The target is a ubiquitin-like domain-containing protein from a bilaterian animal. Its binding site combines a largely hydrophobic face of strands with neighbouring loops, one of them acidic.

Target sequence: QINLKLILVSGKTKEFLFYPSDCVGVITQHVYENWPSGWSDEVLPPRNILRLIYQGRFLHGNVTLGALHLHPGSTTVMHLVMREQLPEPNYQGLV

Starting antibody Fv: VH: QVQLVQSGAEVKKPGSSVKVSCKASGYTFTKYAVHWVRQAPGQGLEWIGYINPRNDKTEYNQKFKDKATITADESTNTAYMELSSLRSEDTAVYYCARNLYLGEYWGQGTLVTVSS VL: DIQMTQSPSTLSASVGDRVTITCSASSSILVIHWYQQKPGKAPKLLIYTIFLLASGVPARFSGSGSGTEFTLTISSLQPDDFATYYCHQSRENLATFGQGTKVEVK

Here is the predicted structure of the unmutated complex.
């Protein structure tokens, strides 16, 4: 399993384990549905608008962790932000 | 339209206290933290602390733990910051802001002047 | 405690110049935000999460960086951009602002 350390705009963090076959859409849905108790003071939106940012770019929902060449045994940092719409593919800011 | 409207300027003597208000409108008050930030004349910004109005949880910059008390009143959608044992070094403009790192919404600022 | 040091403290520039402001942290941080402030006004959020533009912020502003070094860049300075800029970090329950960088007319 791949260890993701997710960082909120508030600077709070939480680590989650996922498989290389998990896509970003599954990951954000899992975090939305399993909102950590330590984040109880954060605003949780009425629907899943959570987005992942890796290496300065938004990740499209169908990208898998394996496609990013992430490996078990290391911790990968990603930012978790709230955003209604992602930029189009090949637009600045989207992977 | 989100607004944060602060109480007016205050002139205080050393050793006294002051309570600054921040009335919120245009959004659900309990869904967002209210932060307080100060700026002494000619100086930069200093974060004081925040309150989560939903459960009254507060956190403070260590520098201000014995200086500031942040509260909120859900019935009036108003956050407050009380400063105690005022000194001349507390002269500053004090701002409230909704959810500081996401917020485009700041109060207009309240000048607190402490002079003997 | 994390200290944030901005450079330069004051920058003289002309309209059209490329302006770069740096923010150095005393230890590695993961999240930084940038604010713009004009005299007599409240600060305005410019960039959050290192590089994301806040609502209504023009594309000439950009942010980058990691670890202990972060930058704010204005690709072509406009008259509206003469202001003081602050970096800001949050880690858990503690926020720290840089001391500010004043961008003024050359």
């Amino acid at each position: 399993q791949i260890n993701l350390k997710l960082i909120l705009v508030s600077g709070k963090t939480k680590e989650f384990l996922f498989y290389p076959s998990d896509c970003v859409g599954v990951i954000t849905q899992h975090v939305y549905e399993n909102w950590p108790s330590g984040w109880s003071d954060e605003v949780l939106p009425p629907r899943n608008i959570l987005r992942l940012i890796y290496q300065g770019r938004f990740l499209h929902g169908n990208v898998t962790l394996g496609a990013l060449h992430l490996h078990p045994g290391s911790t990968t940092v990603m930012h978790l932000v709230m955003r209604e719409q992602l930029p189009e593919p090949n637009y600045q800011g989207l992977v | 339209q989100v607004q944060l409207v602060q109480s007016g300027a205050e002139v205080k003597k050393p050793g006294s206290s002051v309570k600054v208000s921040c009335k919120a409108s245009g959004y659900t008050f309990t869904k967002y933290a209210v932060h307080w930030v100060r700026q002494a004349p000619g100086q930069g910004l200093e974060w004081i602390g925040y309150i989560n109005p939903r459960n009254d949880k507060t956190e403070y910059n260590q520098k201000f733990k014995d200086k500031a008390t942040i509260t909120a009143d859900e019935s009036t959608n108003t956050a407050y910051m009380e400063l105690s044992s005022l000194r001349s070094e507390d002269t500053a403009v004090y701002y409230c802001a909704r959810n500081l790192y996401l917020g485009e919404y700041w109060g207009q600022g309240t000048l607190v002047t402490v002079s003997s | 405690d994390i200290q944030m040091t901005q450079s330069p403290s004051t920058l003289s520039a002309s309209v059209g110049d490329r302006v770069t402001i740096t923010c150095s942290a005393s230890s590695s941080i993961l999240v930084i935000h940038w604010y713009q402030q004009k005299p007599g006004k409240a600060p305005k959020l410019l960039i959050y999460t290192i590089f994301l533009l806040a609502s209504g912020v023009p594309a000439r502003f950009s942010g980058s960086g990691s670890g202990t070094e972060f930058t704010l860049t204005i690709s072509s300075l406009q008259p509206d951009d003469f202001a003081t800029y602050y970096c800001h970090q949050s880690r858990e329950n503690l926020a720290t602002f840089g001391q500010g960088t004043k961008v003024e007319v050359k």

Numbering is sequential along each chain. Binder residues are marked HC (heavy chain) or LC (light chain), and unmarked residues belong to the target. All structures and effects come from computation, with none measured experimentally.

Initially, HC CDR-H2 meets Ser40 and Asp41, CDR-H3 and CDR-L1 converge on Val9, and CDR-L2 covers Ile53, Phe58 and Val81. Each candidate is compared with the parent sequence, the best design up to that point.

## Candidate 1

With HC Ala33Lys and LC Leu52Val/Ser90Val, predicted binding is stronger. HC Lys33 in CDR-H1 forms a salt bridge to Asp41 that alanine could not, despite lying near the positive Lys12. LC Val90 in CDR-L3 sits more closely against Ser10, while the shorter LC Val52 keeps Phe58 but gives up Ile53 and Val81. The salt bridge is a plausible contributor, though not isolated. This becomes the parent sequence.

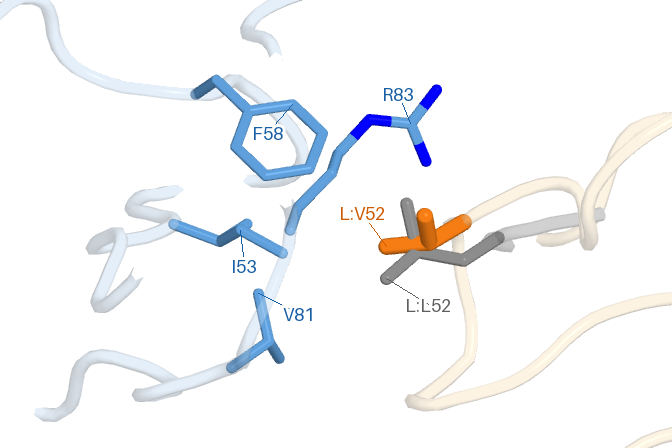
LC Leu52Val, with the old side chain gray, the new one orange, and target Ile53, Phe58, Val81 and Arg83 blue. Only one of the repeated predictions is pictured each time, with dashes for its possible hydrogen bonds; the text goes by what most predictions agree on, which may be fewer bonds.

## Candidate 2

HC Asn52Ser/Asn55Ser/Tyr101Gln is predicted to bind more tightly. In CDR-H3, HC Gln101 retains Val9, trades Ser10 for Val43 and hydrogen-bonds to Glu42. HC Ser52 preserves the hydrogen bond to Asp41, and HC Ser55 makes no lasting contact. HC Lys33 now engages Glu42 and the Asp41 backbone, suggesting a better polar fit to the acidic loop. All three substitutions carry forward.

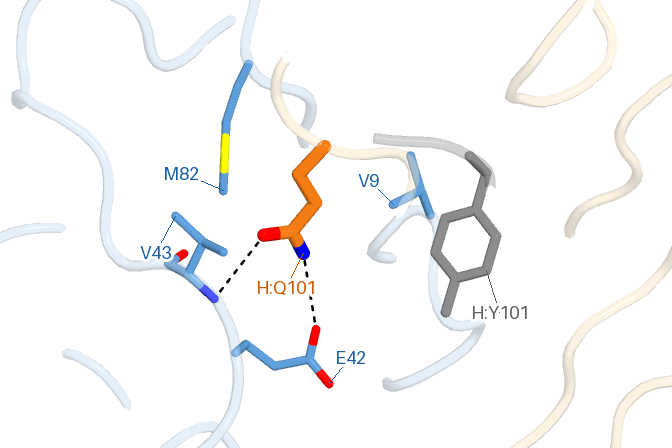
HC Tyr101Gln near Val9, Glu42 and Val43, with the old binder overlaid on the new pose.

## Candidate 3

LC Phe51Leu/Leu53Asn, in CDR-L2, reduces predicted binding. LC Leu51 keeps Gly56 and adds Ile53, and the backbone hydrogen bond from LC position 53 to Arg83 survives. The contacts do not explain the decline, and the parent sequence stays.

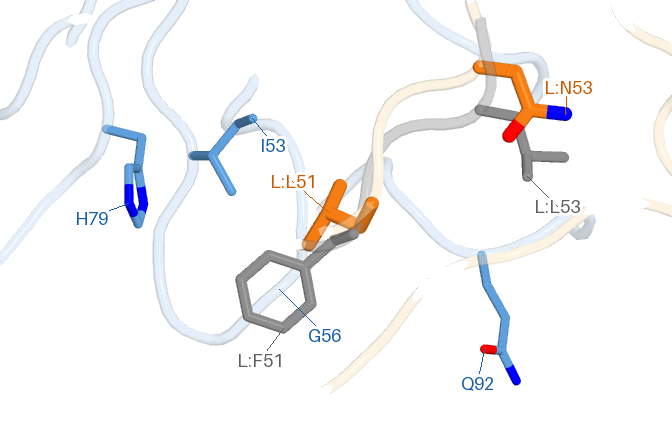
LC Phe51Leu/Leu53Asn with Ile53, Gly56, His79 and Gln92.

## Candidate 4

Reverting two positions with HC Lys33Ala/Gln101Tyr makes predicted binding weaker. HC Ala33 loses the Glu42 salt bridge and the bond to the Asp41 backbone. HC Tyr101 still reaches Val9 and Glu42, but not Val43. The lysine and glutamine appear useful as a pair, and both stay.

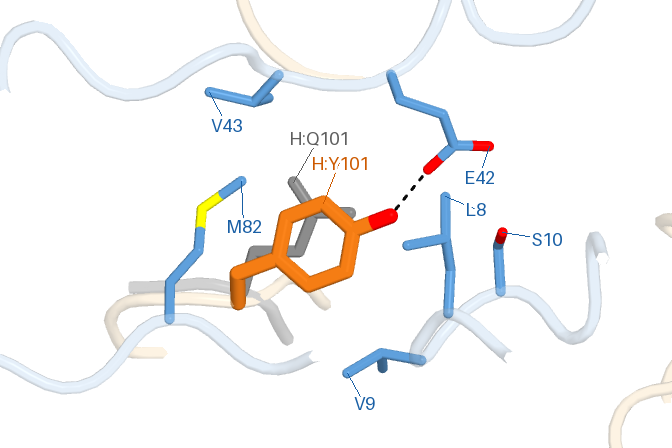
HC Gln101Tyr beside Val9, Glu42 and Val43.

## Candidate 5

For HC Asn99Ala/Leu100Tyr, predicted binding is essentially unchanged. In CDR-H3, HC position 99 has no steady contact either way, and HC Tyr100 rests against Val9 as leucine did. The LC Leu53 bond to Arg83 disappears at no evident net cost. The parent sequence is kept.

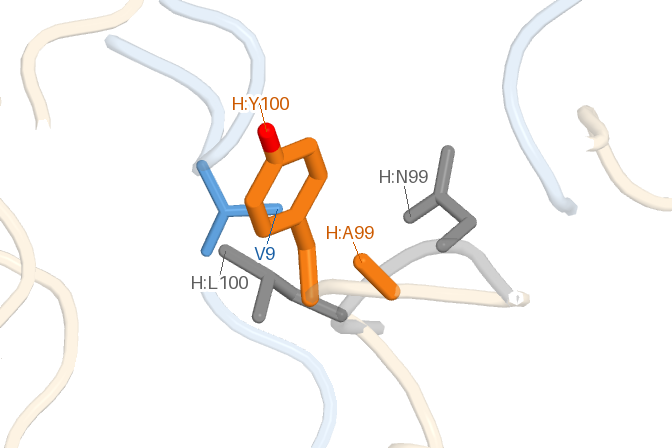
HC Asn99Ala/Leu100Tyr with Val9.

## Candidate 6

HC Tyr50Gln with LC Tyr48Gly/Glu92Gln is predicted to bind much more weakly. In the parent sequence, HC Tyr50 grazes Asp41, LC Glu92 lies against Lys12, and framework LC Tyr48 contacts Val81 and hydrogen-bonds to Arg83. Removing two rings and a charge could cost packing and electrostatic attraction, but the new pose is too uncertain to interpret. Nothing is carried forward.

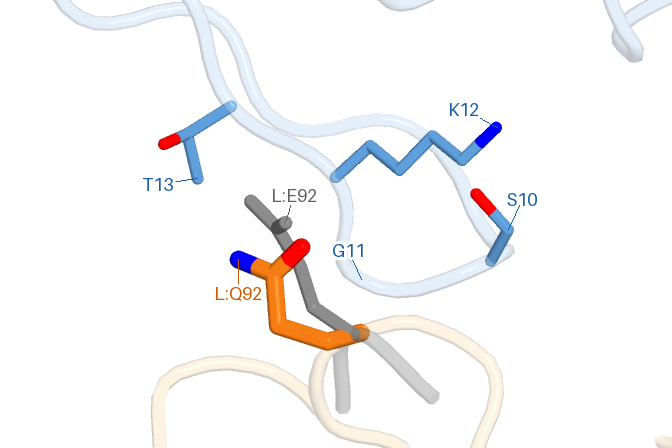
LC Glu92Gln with Ser10, Gly11, Lys12 and Thr13.

## Candidate 7

Predicted binding is reduced by HC Leu100Lys with LC Tyr48Trp. HC Lys100 still touches Val9, but brings charge to a nonpolar contact. LC Trp48 reaches Val9 and Val81 while losing the Arg83 hydrogen bond. LC Leu30, His33 and Thr49 each lose contacts, perhaps because the larger ring disturbs their fit. Both substitutions are dropped.

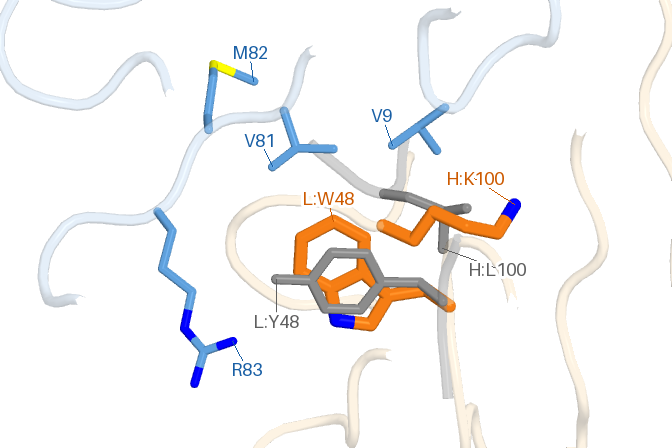
HC Leu100Lys and LC Tyr48Trp near Val9, Val81 and Arg83.

## Candidate 8

HC Arg54Leu with LC His33Gly/Leu53Asn gives much weaker predicted binding. LC His33 in CDR-L1 both lay against Val9 and hydrogen-bonded to its backbone, and glycine does neither. That is a likely cost, although the LC Leu53 bond to Arg83 and the faint HC Arg54 contact with Ser40 also vanish. The parent sequence stands.

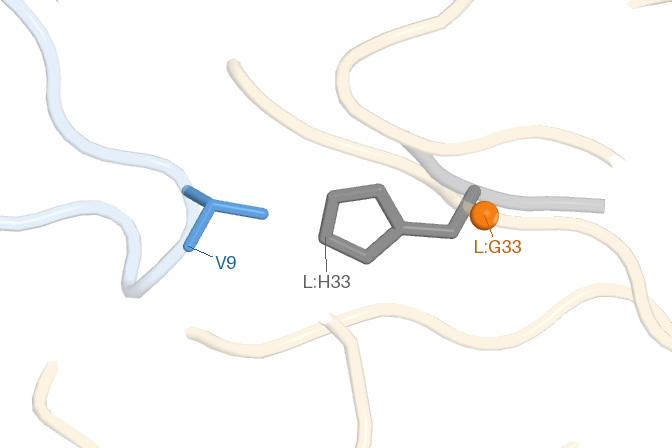
LC His33Gly beside Val9.

## Candidate 9

With LC Val31Pro/Tyr48Met, predicted binding is greatly reduced. LC Pro31 presses on Ile7 and His79, which valine only brushed, but neighbouring LC Leu30 loses Ile7 and its backbone hydrogen bond to His79. Proline may be reshaping CDR-L1. LC Met48 keeps Val81 without the Arg83 bond. Neither is retained.

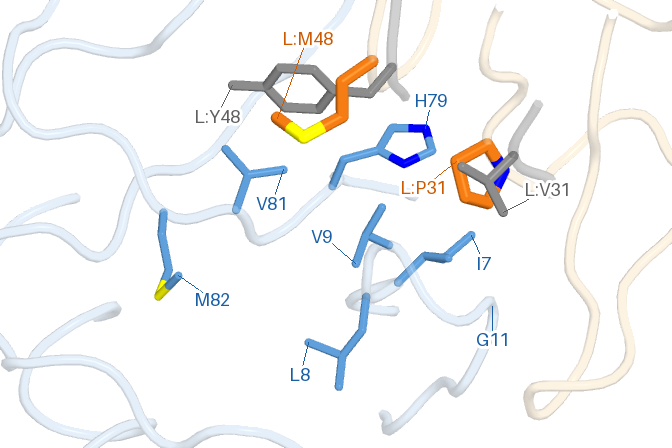
LC Val31Pro/Tyr48Met with Ile7, Val9, His79 and Val81.

## Candidate 10

HC Arg54Gln/Gln101Lys/Leu102Val is predicted to bind far more weakly. HC Lys101 contacts Val9 and Ser10 but loses Glu42 and Val43, and the HC Lys33 salt bridge to Glu42 also goes. Positive charge alone apparently does not secure the acidic loop. The shorter HC Val102 loses Ile49 and Met82, and HC Gln54 loses a marginal Ser40 contact. All are discarded.

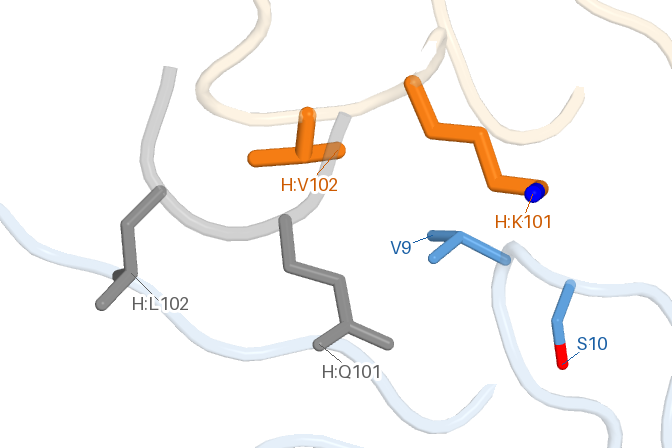
HC Gln101Lys/Leu102Val near Val9 and Ser10, with the old binder overlaid on the new pose.

## Candidate 11

Predicted binding is much weaker for LC Leu30Arg/Leu53Ile. LC Arg30 keeps Ile7, adds Thr13 and hydrogen-bonds to the Gly11 backbone, but loses the His79 bond and approaches Lys5, which probably repels it. LC Ile53 only skims Arg83. The parent sequence remains.

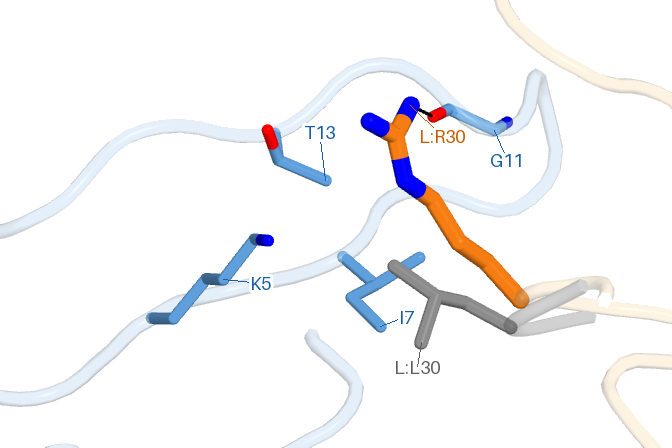
LC Leu30Arg among Lys5, Ile7, Gly11 and Thr13.

## Candidate 12

HC Leu100Asn/Gln101Leu is predicted to bind more weakly. The small, polar HC Asn100 leaves Val9. HC Leu101 keeps Val9 but loses Val43 and cannot hydrogen-bond to Glu42. Swapping the polar and nonpolar roles seems to suit neither position, and the pair is dropped.

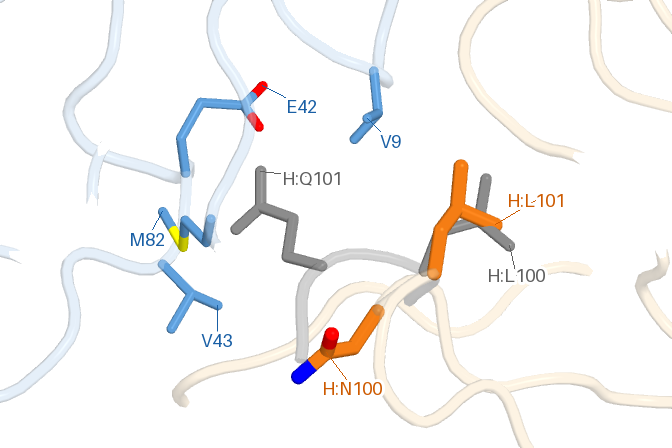
HC Leu100Asn/Gln101Leu with Val9, Glu42 and Val43.

## Candidate 13

Combining HC Leu102Phe with LC Thr49Ala/Phe51His greatly reduces predicted binding. HC Phe102 keeps Met82 but not Ile49, LC Ala49 keeps His79 but not Val81, and the more polar LC His51 stays against Gly56. Thinner hydrophobic packing may be responsible, along with a lost bond from HC Lys33 to the Asp41 backbone. None carries forward.

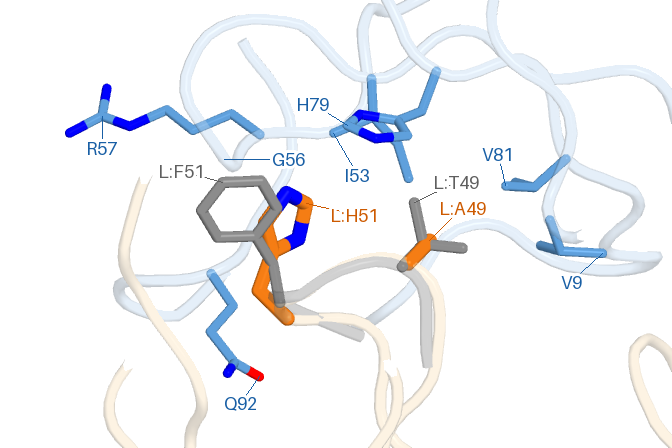
LC Thr49Ala/Phe51His near Gly56, His79 and Val81.

## Candidate 14

HC Lys57Gly with LC Leu30Tyr leaves predicted binding about the same. LC Tyr30 retains Ile7 and the His79 backbone bond, adds Thr13 and Val77, and hydrogen-bonds to Lys5. HC Gly57 removes both an Asp41 salt bridge and a like-charge approach to Lys12, while light-chain contacts with Val81 and Arg83 are lost elsewhere. Gains and losses may cancel, and the parent sequence stays.

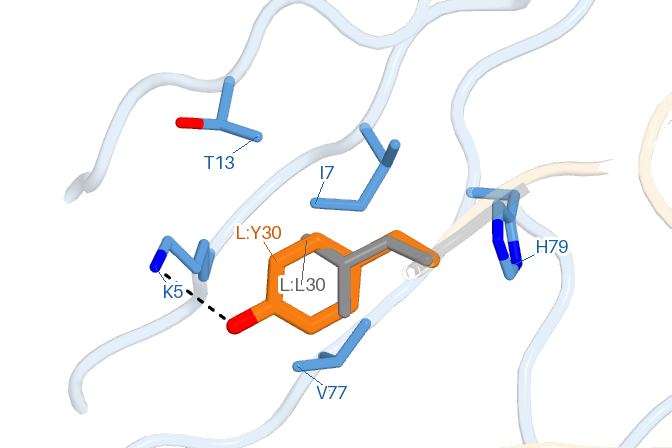
LC Leu30Tyr with Lys5, Ile7, Thr13, Val77 and His79.

## Candidate 15

With LC Ile29Val/Ala95Gly, predicted binding is improved. Neither position, in CDR-L1 and CDR-L3 respectively, has a steady target contact before or after. LC Val31 gains contact with Val9, hinting at a loop adjustment, but that contact also appeared in candidates with weaker predicted binding and cannot explain the result alone. This becomes the parent sequence.

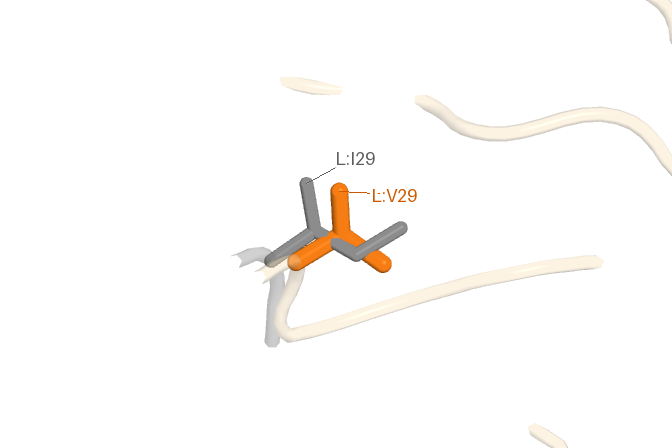
LC Ile29Val, with no target residue close enough to be drawn.

## Candidate 16

HC Gln101Ile with LC Phe51Ser/Asn93Thr is predicted to bind much more weakly. HC Ile101 holds Val9 but loses Val43 and Glu42. LC Thr93 keeps its backbone pairing with Ser10 but also loses a Glu42 hydrogen bond, and little LC Ser51 scarcely reaches Gly56. Loosening Glu42 from both chains probably contributes. The substitutions are discarded.

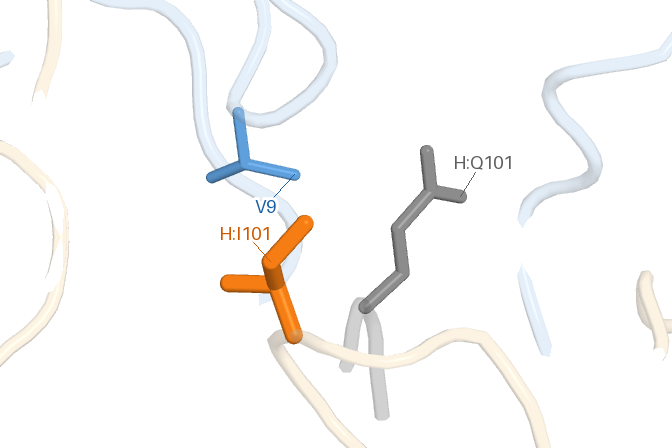
HC Gln101Ile beside Val9, with the old binder overlaid on the new pose.

## Candidate 17

For LC Tyr48Phe/Phe51Tyr, predicted binding is weaker. LC Phe48 adds Val9 to its Val81 contact, and LC Tyr51 adds Ile53 to Gly56. These extra contacts leave the decline unexplained, and the parent sequence is kept.

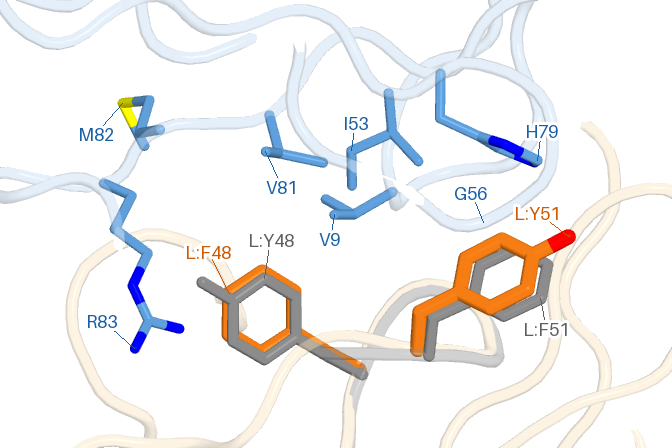
LC Tyr48Phe/Phe51Tyr with Val9, Ile53, Gly56 and Val81.

## Candidate 18

HC Ser52Pro with LC Leu30Arg sharply reduces predicted binding. HC Pro52 lacks the hydroxyl that bonded to Asp41, and the HC Lys33 salt bridge to that residue goes too. LC Arg30 keeps Ile7 but again loses His79 and sits near Lys5. Either could be costly, and neither is kept.

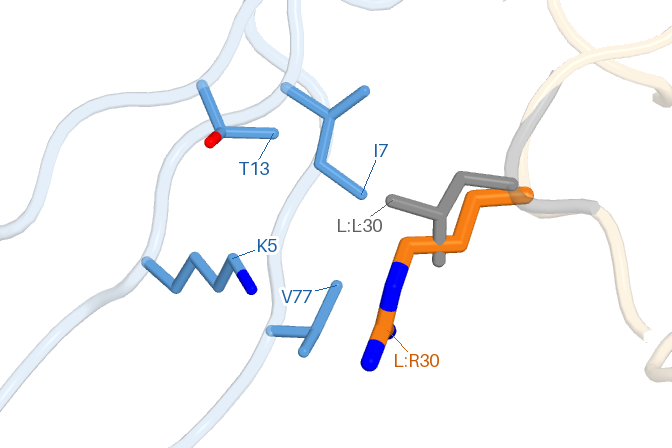
LC Leu30Arg near Lys5, Ile7, Thr13 and Val77.

## The best design and what the target favors

Candidate 15 is the best overall, carrying HC Ala33Lys/Asn52Ser/Asn55Ser/Tyr101Gln and LC Ile29Val/Leu52Val/Ser90Val/Ala95Gly. It is predicted to bind much more tightly than the start, with a confidently modelled interface.

Final sequence: VH: QVQLVQSGAEVKKPGSSVKVSCKASGYTFTKYKVHWVRQAPGQGLEWIGYISPRSDKTEYNQKFKDKATITADESTNTAYMELSSLRSEDTAVYYCARNLQLGEYWGQGTLVTVSS VL: DIQMTQSPSTLSASVGDRVTITCSASSSVLVIHWYQQKPGKAPKLLIYTIFVLASGVPARFSGSGSGTEFTLTISSLQPDDFATYYCHQVRENLGTFGQGTKVEVK

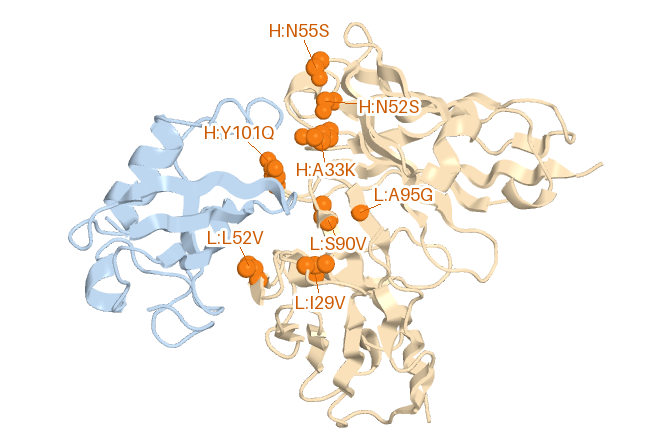
The final complex, with the target pale blue, the binder pale orange, and side chains that differ from the start as orange spheres.

Because substitutions came in groups, individual preferences are inferences. At Asp41 and Glu42, the predictions favor well-placed positive charges and hydrogen-bond donors: HC Lys33, Ser52, Arg54 and Gln101, plus LC Asn93. Around Val9 they favor a sizeable uncharged side chain at HC 100, with LC His33 providing both packing and a bond to the target backbone.

The hydrophobic face is best served by LC Leu30 at Ile7, LC Tyr48 and Thr49 at Val81, LC Phe51 at Gly56 and HC Leu102 at Met82. Every candidate replacing LC Tyr48 or Phe51 had weaker predicted binding, even when contacts were added.

The predictions disfavor arginine at LC 30 near Lys5, aliphatic residues or lysine at HC 101, proline at LC 31 or HC 52, and glycine at LC 33 or 48. Small reductions in size at LC 29 and 95, outside the direct contacts, are favored together.